# A helical minibinder against a Saprospiraceae sigma factor

The target is a protein from a Saprospiraceae bacterium, annotated as a sigma-70 family RNA polymerase sigma factor, and the sequence may cover just one domain.

Target sequence: MKPEELEALDLLRQEFKLEFAADPDLNQIIEQLADQVAYYLEHKPDLLFSYFYRMDIDEQDVAHVLNFPQEEPVNILLAKMIFYRQVARAQTKLHYRQSPIEWDFQDDPYSS

Starting binder, with two helices: SEEEIEDLIEGIENFIKNMEQLEKDAVKYLKKAKSPEEKERILEEYKEKVENKTIDFLKYLKIEIEELLN

Folding the sequences together gives this model.
Amino acid sequence: MKPEELEALDLLRQEFKLEFAADPDLNQIIEQLADQVAYYLEHKPDLLFSYFYRMDIDEQDVAHVLNFPQEEPVNILLAKMIFYRQVARAQTKLHYRQSPIEWDFQDDPYSS
Amino acid sequence: SEEEIEDLIEGIENFIKNMEQLEKDAVKYLKKAKSPEEKERILEEYKEKVENKTIDFLKYLKIEIEELLN
């Protein structure tokens, strides 16, 4: 898995208490997350919608999935939205990486 | 957690280090500049890089703080 996907998994494992044997693939991650989404939709919907808000997941996209026919189960679609949002947040942190080489000089006109 | 706070401090230290490096590089390029027009272009590029690094840092900082409050 890519570094940003590993970090997303680590954070989601803590938030949703996901448990995997070893080296899960993306389908296994999405399926277990989708099971947790279904649980929260049924038993703790306020917590799930609060999580969507905290992650800046587009409210209109969530409403669309919930209110219109979809080719995939709702919990799978919401789990994909959650996972890939966390991947995007991990990408933002990795892009910020500023170790000694940090400034991008690719366009430096004065480099000899 | 304490580990999460240490990561946040490291991110702040990296931002400070990058701002210091941007300033050093701008000074280096200004010393090499041969015209007022070239100096003005270097200062504009410096300003843009400072703004971009600051935006990147603020986005990073927001995410790290949100994770601490989780």

The site runs along a target helix carrying Arg89, Lys93 and Tyr96, through a loop containing Ile101, Trp103 and Phe105, and on to Tyr110. Residues numbered above 70 are always the target's, and the rest are the binder's unless marked otherwise.

All structures and outcomes are computed rather than measured, with each effect drawn from comparing predicted interfaces. Every mutant is made from, and judged against, the best design so far, called the parent sequence.

## Around the target's Trp103 loop

Changing Glu38 to Thr, in helix 2, gives a mutant that ranks lower. The glutamate has no stable partner on the target, and the mutant cannot be placed reliably, so the contacts offer no explanation.

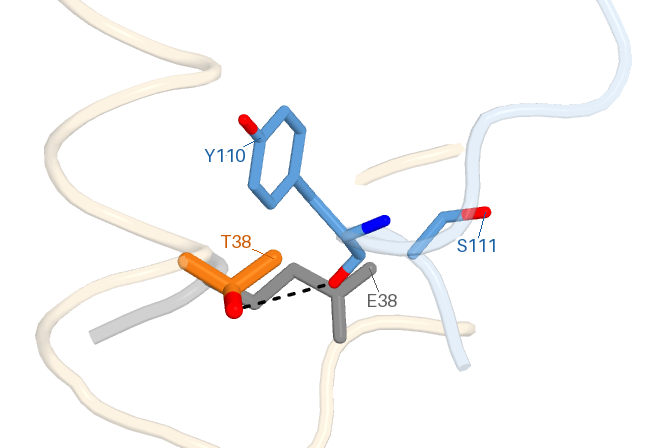
Glu38 to Thr, with the old side chain gray, the new one orange, and target Tyr110 and Ser111 blue. Dashes in these pictures mark polar contacts in a single prediction; a bond that most other predictions lack is treated as absent in the text.

With Ala26 to Leu, in helix 1, the modelled interface improves greatly. Alanine makes no lasting contact, whereas leucine reaches Trp103, probably giving the indole ring a fuller hydrophobic seat. Nearby, Gln21 settles against Ile101 and Tyr29 gains a hydrogen bond to the Phe105 backbone. This mutant becomes the parent sequence.

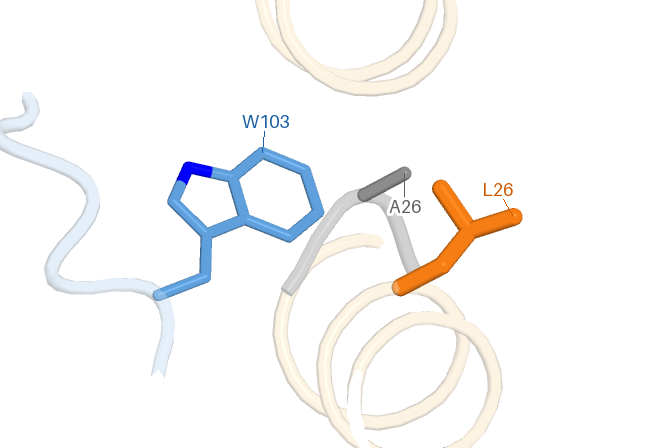
Ala26 to Leu beside target Trp103.

Next door, Asp25 to Leu ranks about level with the parent sequence. Leucine still lies against Trp103 but cannot keep aspartate's hydrogen bond to its backbone. New backbone bonds, from Lys49 to Glu102 and Lys53 to Ser99, may offset that loss. Asp25 stays.

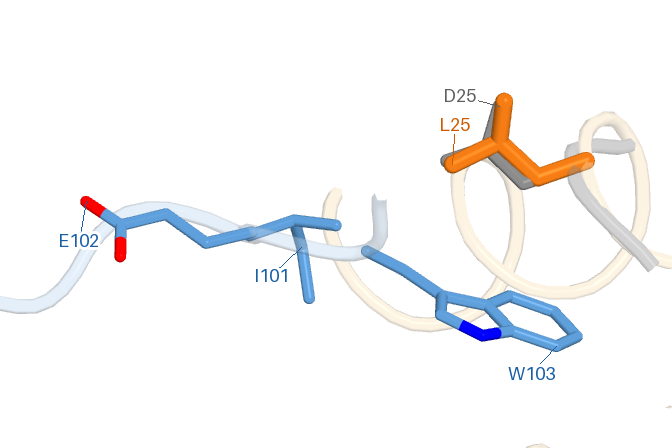
Asp25 to Leu with target Ile101, Glu102 and Trp103.

Arg41 to Tyr, in helix 2, comes out behind in the prediction. Either side chain rests against Phe105, so the ring brings no new partner, and Glu45 loses its hydrogen bond to Trp103. The stiffer tyrosine may shift how the loop sits.

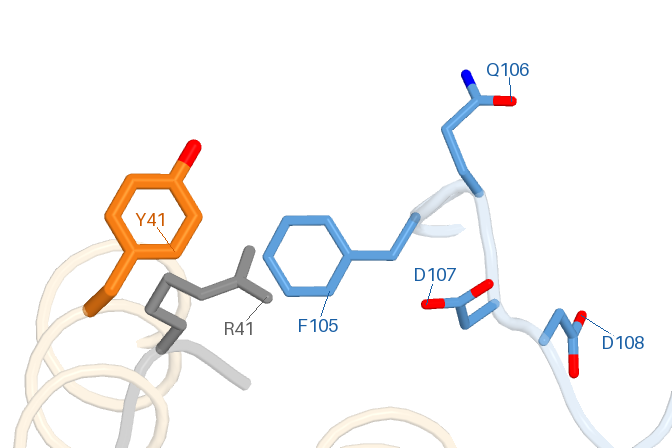
Arg41 to Tyr with target Phe105 through Asp108.

## Along the target's helix and loop

Predicted affinity is lower for Tyr60 to Trp, in helix 2. The indole keeps tyrosine's contacts with Lys93 and Tyr96 and adds Arg97, but the backbones of Gly11 and Phe15 lose their hydrogen bonds to Tyr96. The larger ring plausibly nudges Tyr96 away from helix 1.

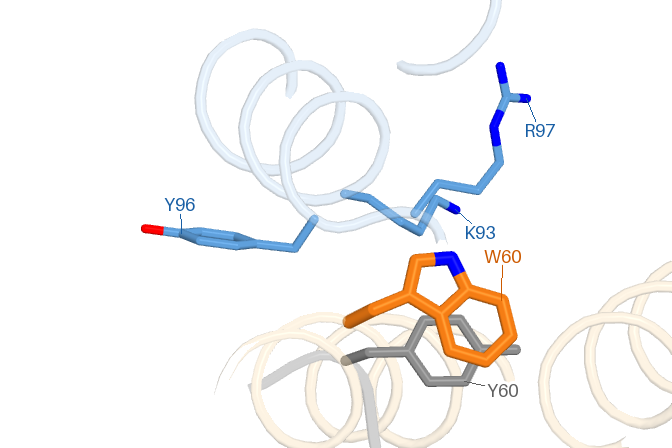
Tyr60 to Trp among target Lys93, Tyr96 and Arg97.

When Glu45 changes to Trp, in helix 2, the mutant ranks far lower. Glutamate hydrogen-bonds to Trp103 and fits against both that residue and Phe105. The mutant has no dependable placement, so it is only an inference that a bulky ring crowds this spot.

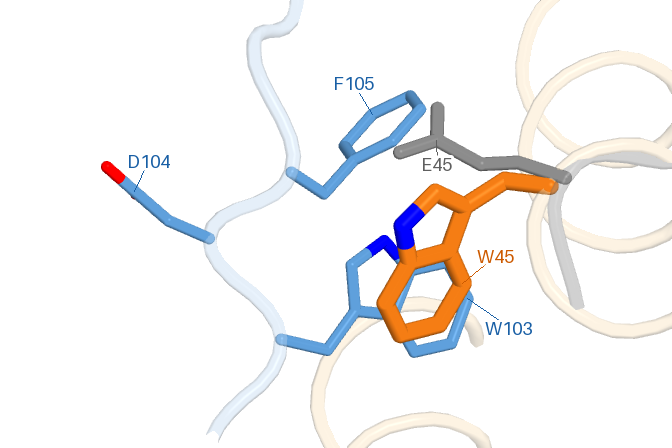
Glu45 to Trp, laid onto the parent sequence's pose, with target Trp103, Asp104 and Phe105.

At the binder's C-terminal tip, Asn70 to Gln leaves predicted affinity essentially unchanged. The longer amide trades a hydrogen bond and packing with target Arg54 for the same interactions with target Glu15. It looks like an even exchange, and Asn70 is retained.

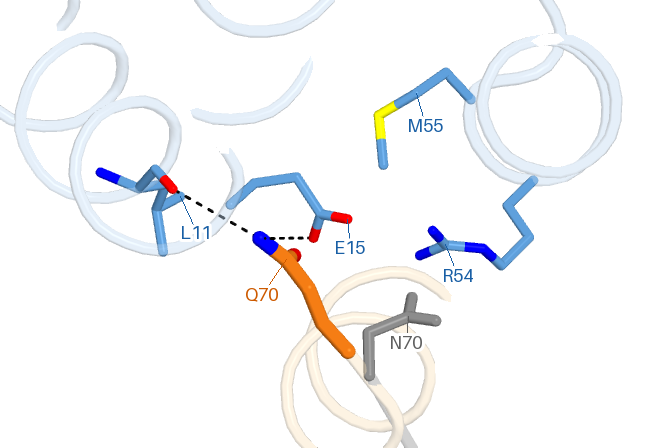
Asn70 to Gln with target Glu15 and Arg54.

Tyr46 to His, in helix 2, is predicted to bind much worse. Tyrosine sits against Trp103, and with histidine the binder's position becomes uncertain. A smaller, more polar ring may be a poor substitute in the surface that holds the tryptophan.

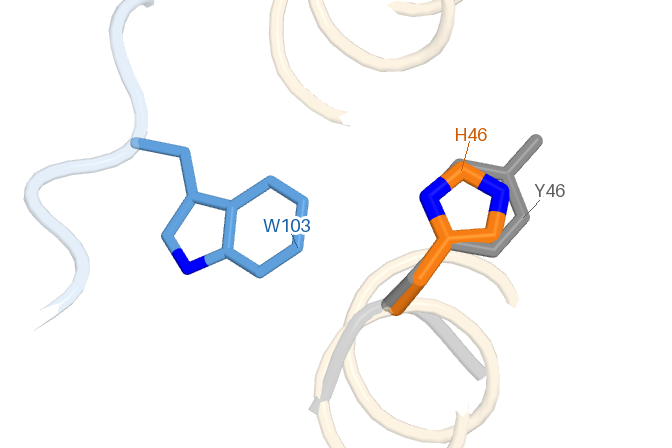
Tyr46 to His, overlaid on the parent sequence's pose, beside target Trp103.

Further along helix 2, Lys53 to Leu makes little difference to the ranking. Lysine's hydrogen bond to the Pro100 backbone goes, and leucine finds no regular partner. Asn14 and Asn18 pick up bonds to the backbones of Tyr96 and Ile101, perhaps compensating. The change is not kept.

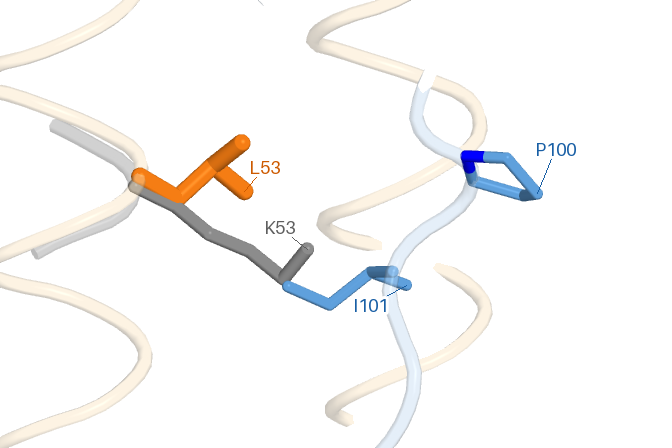
Lys53 to Leu with target Pro100 and Ile101.

Changing Tyr29 to Val, in helix 1, makes the modelled interface deteriorate sharply. Tyrosine spans Trp103 and Phe105 and hydrogen-bonds to the backbone of each, while valine retains only packing with Trp103. Even the distant bonds from Gly11 and Phe15 to Tyr96 disappear, suggesting that tyrosine's reach helps position the whole helix.

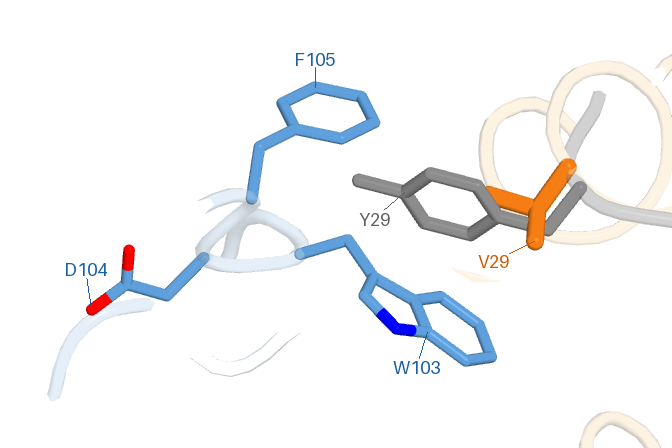
Tyr29 to Val with target Trp103, Asp104 and Phe105.

Lys59 to Pro, within helix 2, ranks lower. Both residues merely graze Thr92, so direct contact explains little. Proline lacks the amide hydrogen that a helix needs, and probably distorts the stretch carrying Tyr60 and Ile63.

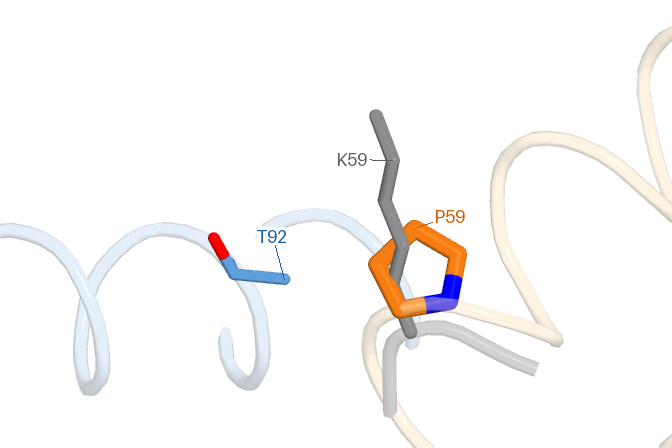
Lys59 to Pro near target Thr92.

Asn14 to Leu, in helix 1, comes out ahead in the prediction. Where asparagine only brushes Tyr96, leucine nestles against both Tyr96 and Arg97, and the Asp7 backbone gains a hydrogen bond to Arg97. Covering the ring and the arginine's aliphatic stem seems to outweigh the loss of Asp56's contacts with His95. Leu14 joins Leu26 in the parent sequence.

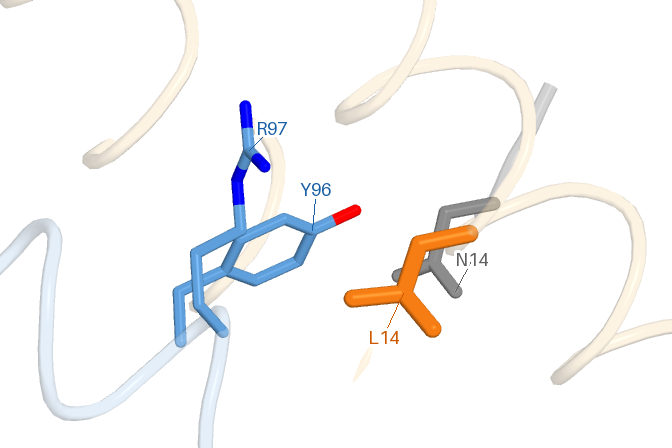
Asn14 to Leu beside target Tyr96 and Arg97.

In the turn between the binder's helices, Lys34 to Ala ranks about the same. Lysine only skims Asp107 and alanine has no consistent contact, so there was apparently little attraction to lose. Lys34 remains.

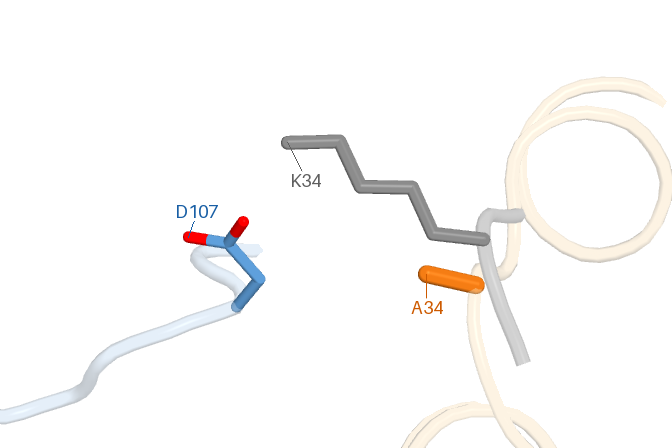
Lys34 to Ala near target Asp107.

The Glu45 to Tyr mutant is predicted to bind worse. Tyrosine still meets Trp103 and Phe105, and replaces the hydrogen bond to Trp103 with bonds to Asp104. However, Tyr29 loses its bonds to the loop backbone and its contact with Phe105. As with tryptophan here, a large ring may compete with its neighbours for room.

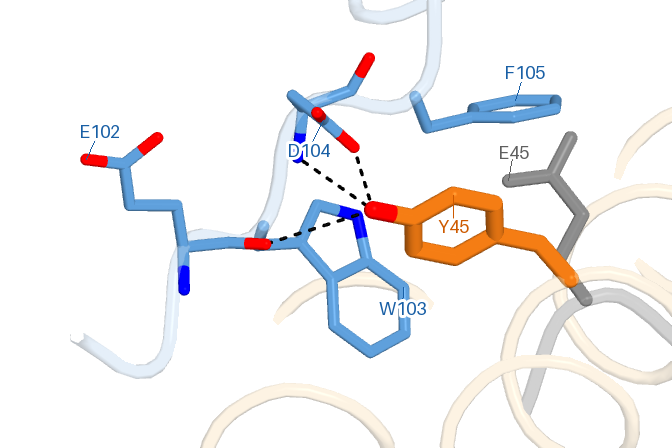
Glu45 to Tyr with target Glu102 through Phe105.

## The flanks of the site

Near the end of helix 2, Glu67 to Leu falls far behind in the prediction. Leucine keeps the contact with target Leu11 and removes a like-charge pairing with target Glu7, but it can only lean on Lys93, where glutamate forms a salt bridge. Glu64 takes up a bridge to that lysine, so the position of the charge appears to matter.

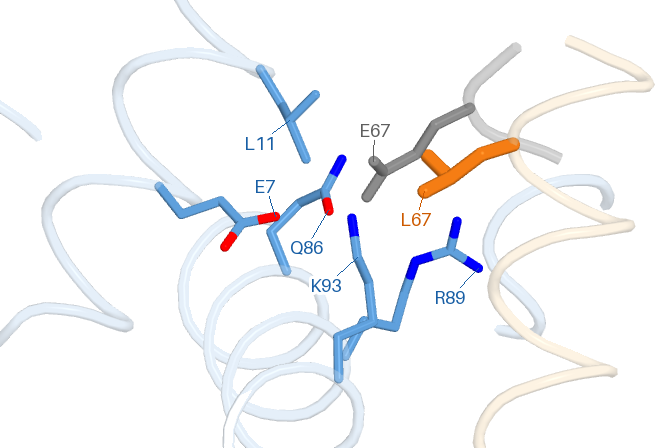
Glu67 to Leu with target Glu7, Leu11 and Lys93.

One turn back, Ile63 to Glu lowers predicted affinity. Isoleucine fits among Arg89, Thr92 and Lys93. Glutamate forms salt bridges with Arg85 and Arg89 but loses touch with Lys93. Exposed ion pairs probably do not repay the loss of a branched hydrophobic group against the carbon stems of these basic residues.

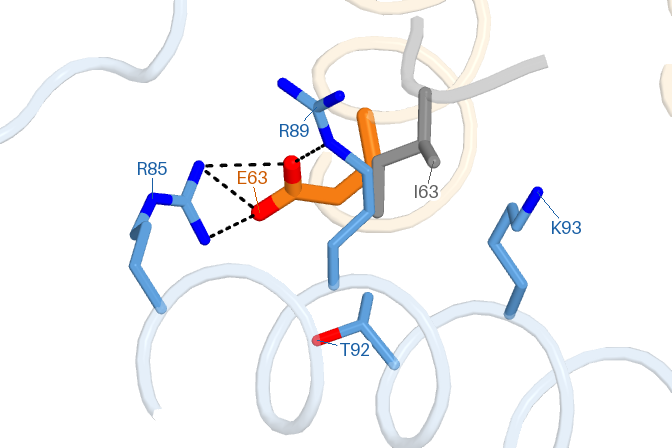
Ile63 to Glu among target Arg85, Arg89, Thr92 and Lys93.

Glu38 to Thr, now made in a parent sequence carrying Leu14 and Leu26, ranks higher. Here glutamate touches Phe105 but lies close to the similarly charged Asp107, whereas threonine sheds that charge and rests against Tyr110. The loop contacts also rearrange: Asp25 hydrogen-bonds to Trp103, Glu45 moves its bond to the Asp104 backbone, and Trp103 loses both Leu26's packing and its backbone bond with Tyr29. The clash with Asp107 appeared only once Leu26 was present, which may be why the same change ranks lower in the starting binder. Thr38 is kept.

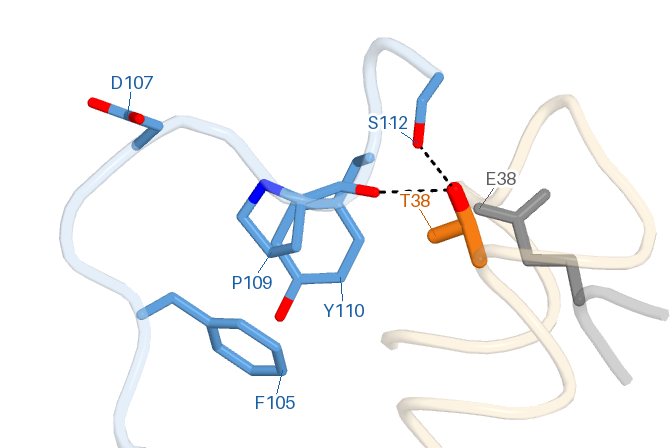
Glu38 to Thr with target Phe105, Asp107 and Tyr110.

## The whole interface

The best design combines Asn14 to Leu, Ala26 to Leu and Glu38 to Thr. It is predicted to bind far better than the starting binder, and its interface is modelled with confidence.

Final sequence: SEEEIEDLIEGIELFIKNMEQLEKDLVKYLKKAKSPETKERILEEYKEKVENKTIDFLKYLKIEIEELLN

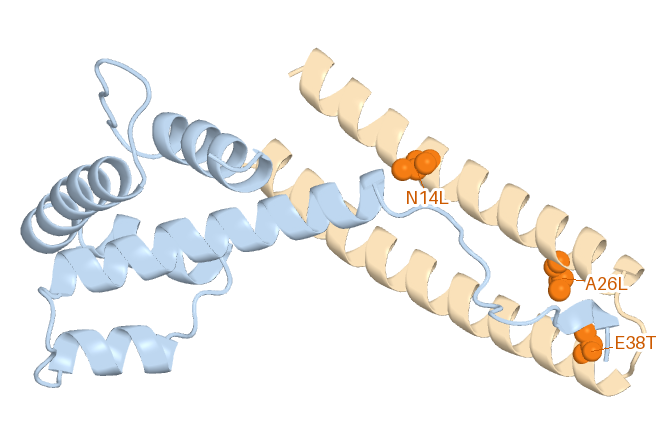
The final complex, with the target pale blue, the binder pale orange, and side chains that differ from the start as orange spheres.

At the target's loop, the predictions favor surrounding Trp103 with hydrophobic and aromatic surface, supplied by Leu22, Tyr29 and Tyr46. Both tyrosines do far better than the smaller residues tried, while position 45 prefers glutamate to a large ring. Leucine at 26 gives the largest single gain, although its contact with Trp103 does not persist in the final model. With both new leucines present, neutral threonine suits position 38 better than an acid beside Asp107.

Along the target's helix, the predictions favor leucine at 14 and tyrosine at 60 around Tyr96, a hydrophobic side chain at 63, and glutamate at 67 to pair with Lys93. Positions 25, 34, 53 and 70 tolerate the changes tried without benefiting. The models argue against proline within helix 2, and against bulky rings or new charges that win local contacts at the expense of existing packing and backbone hydrogen bonds.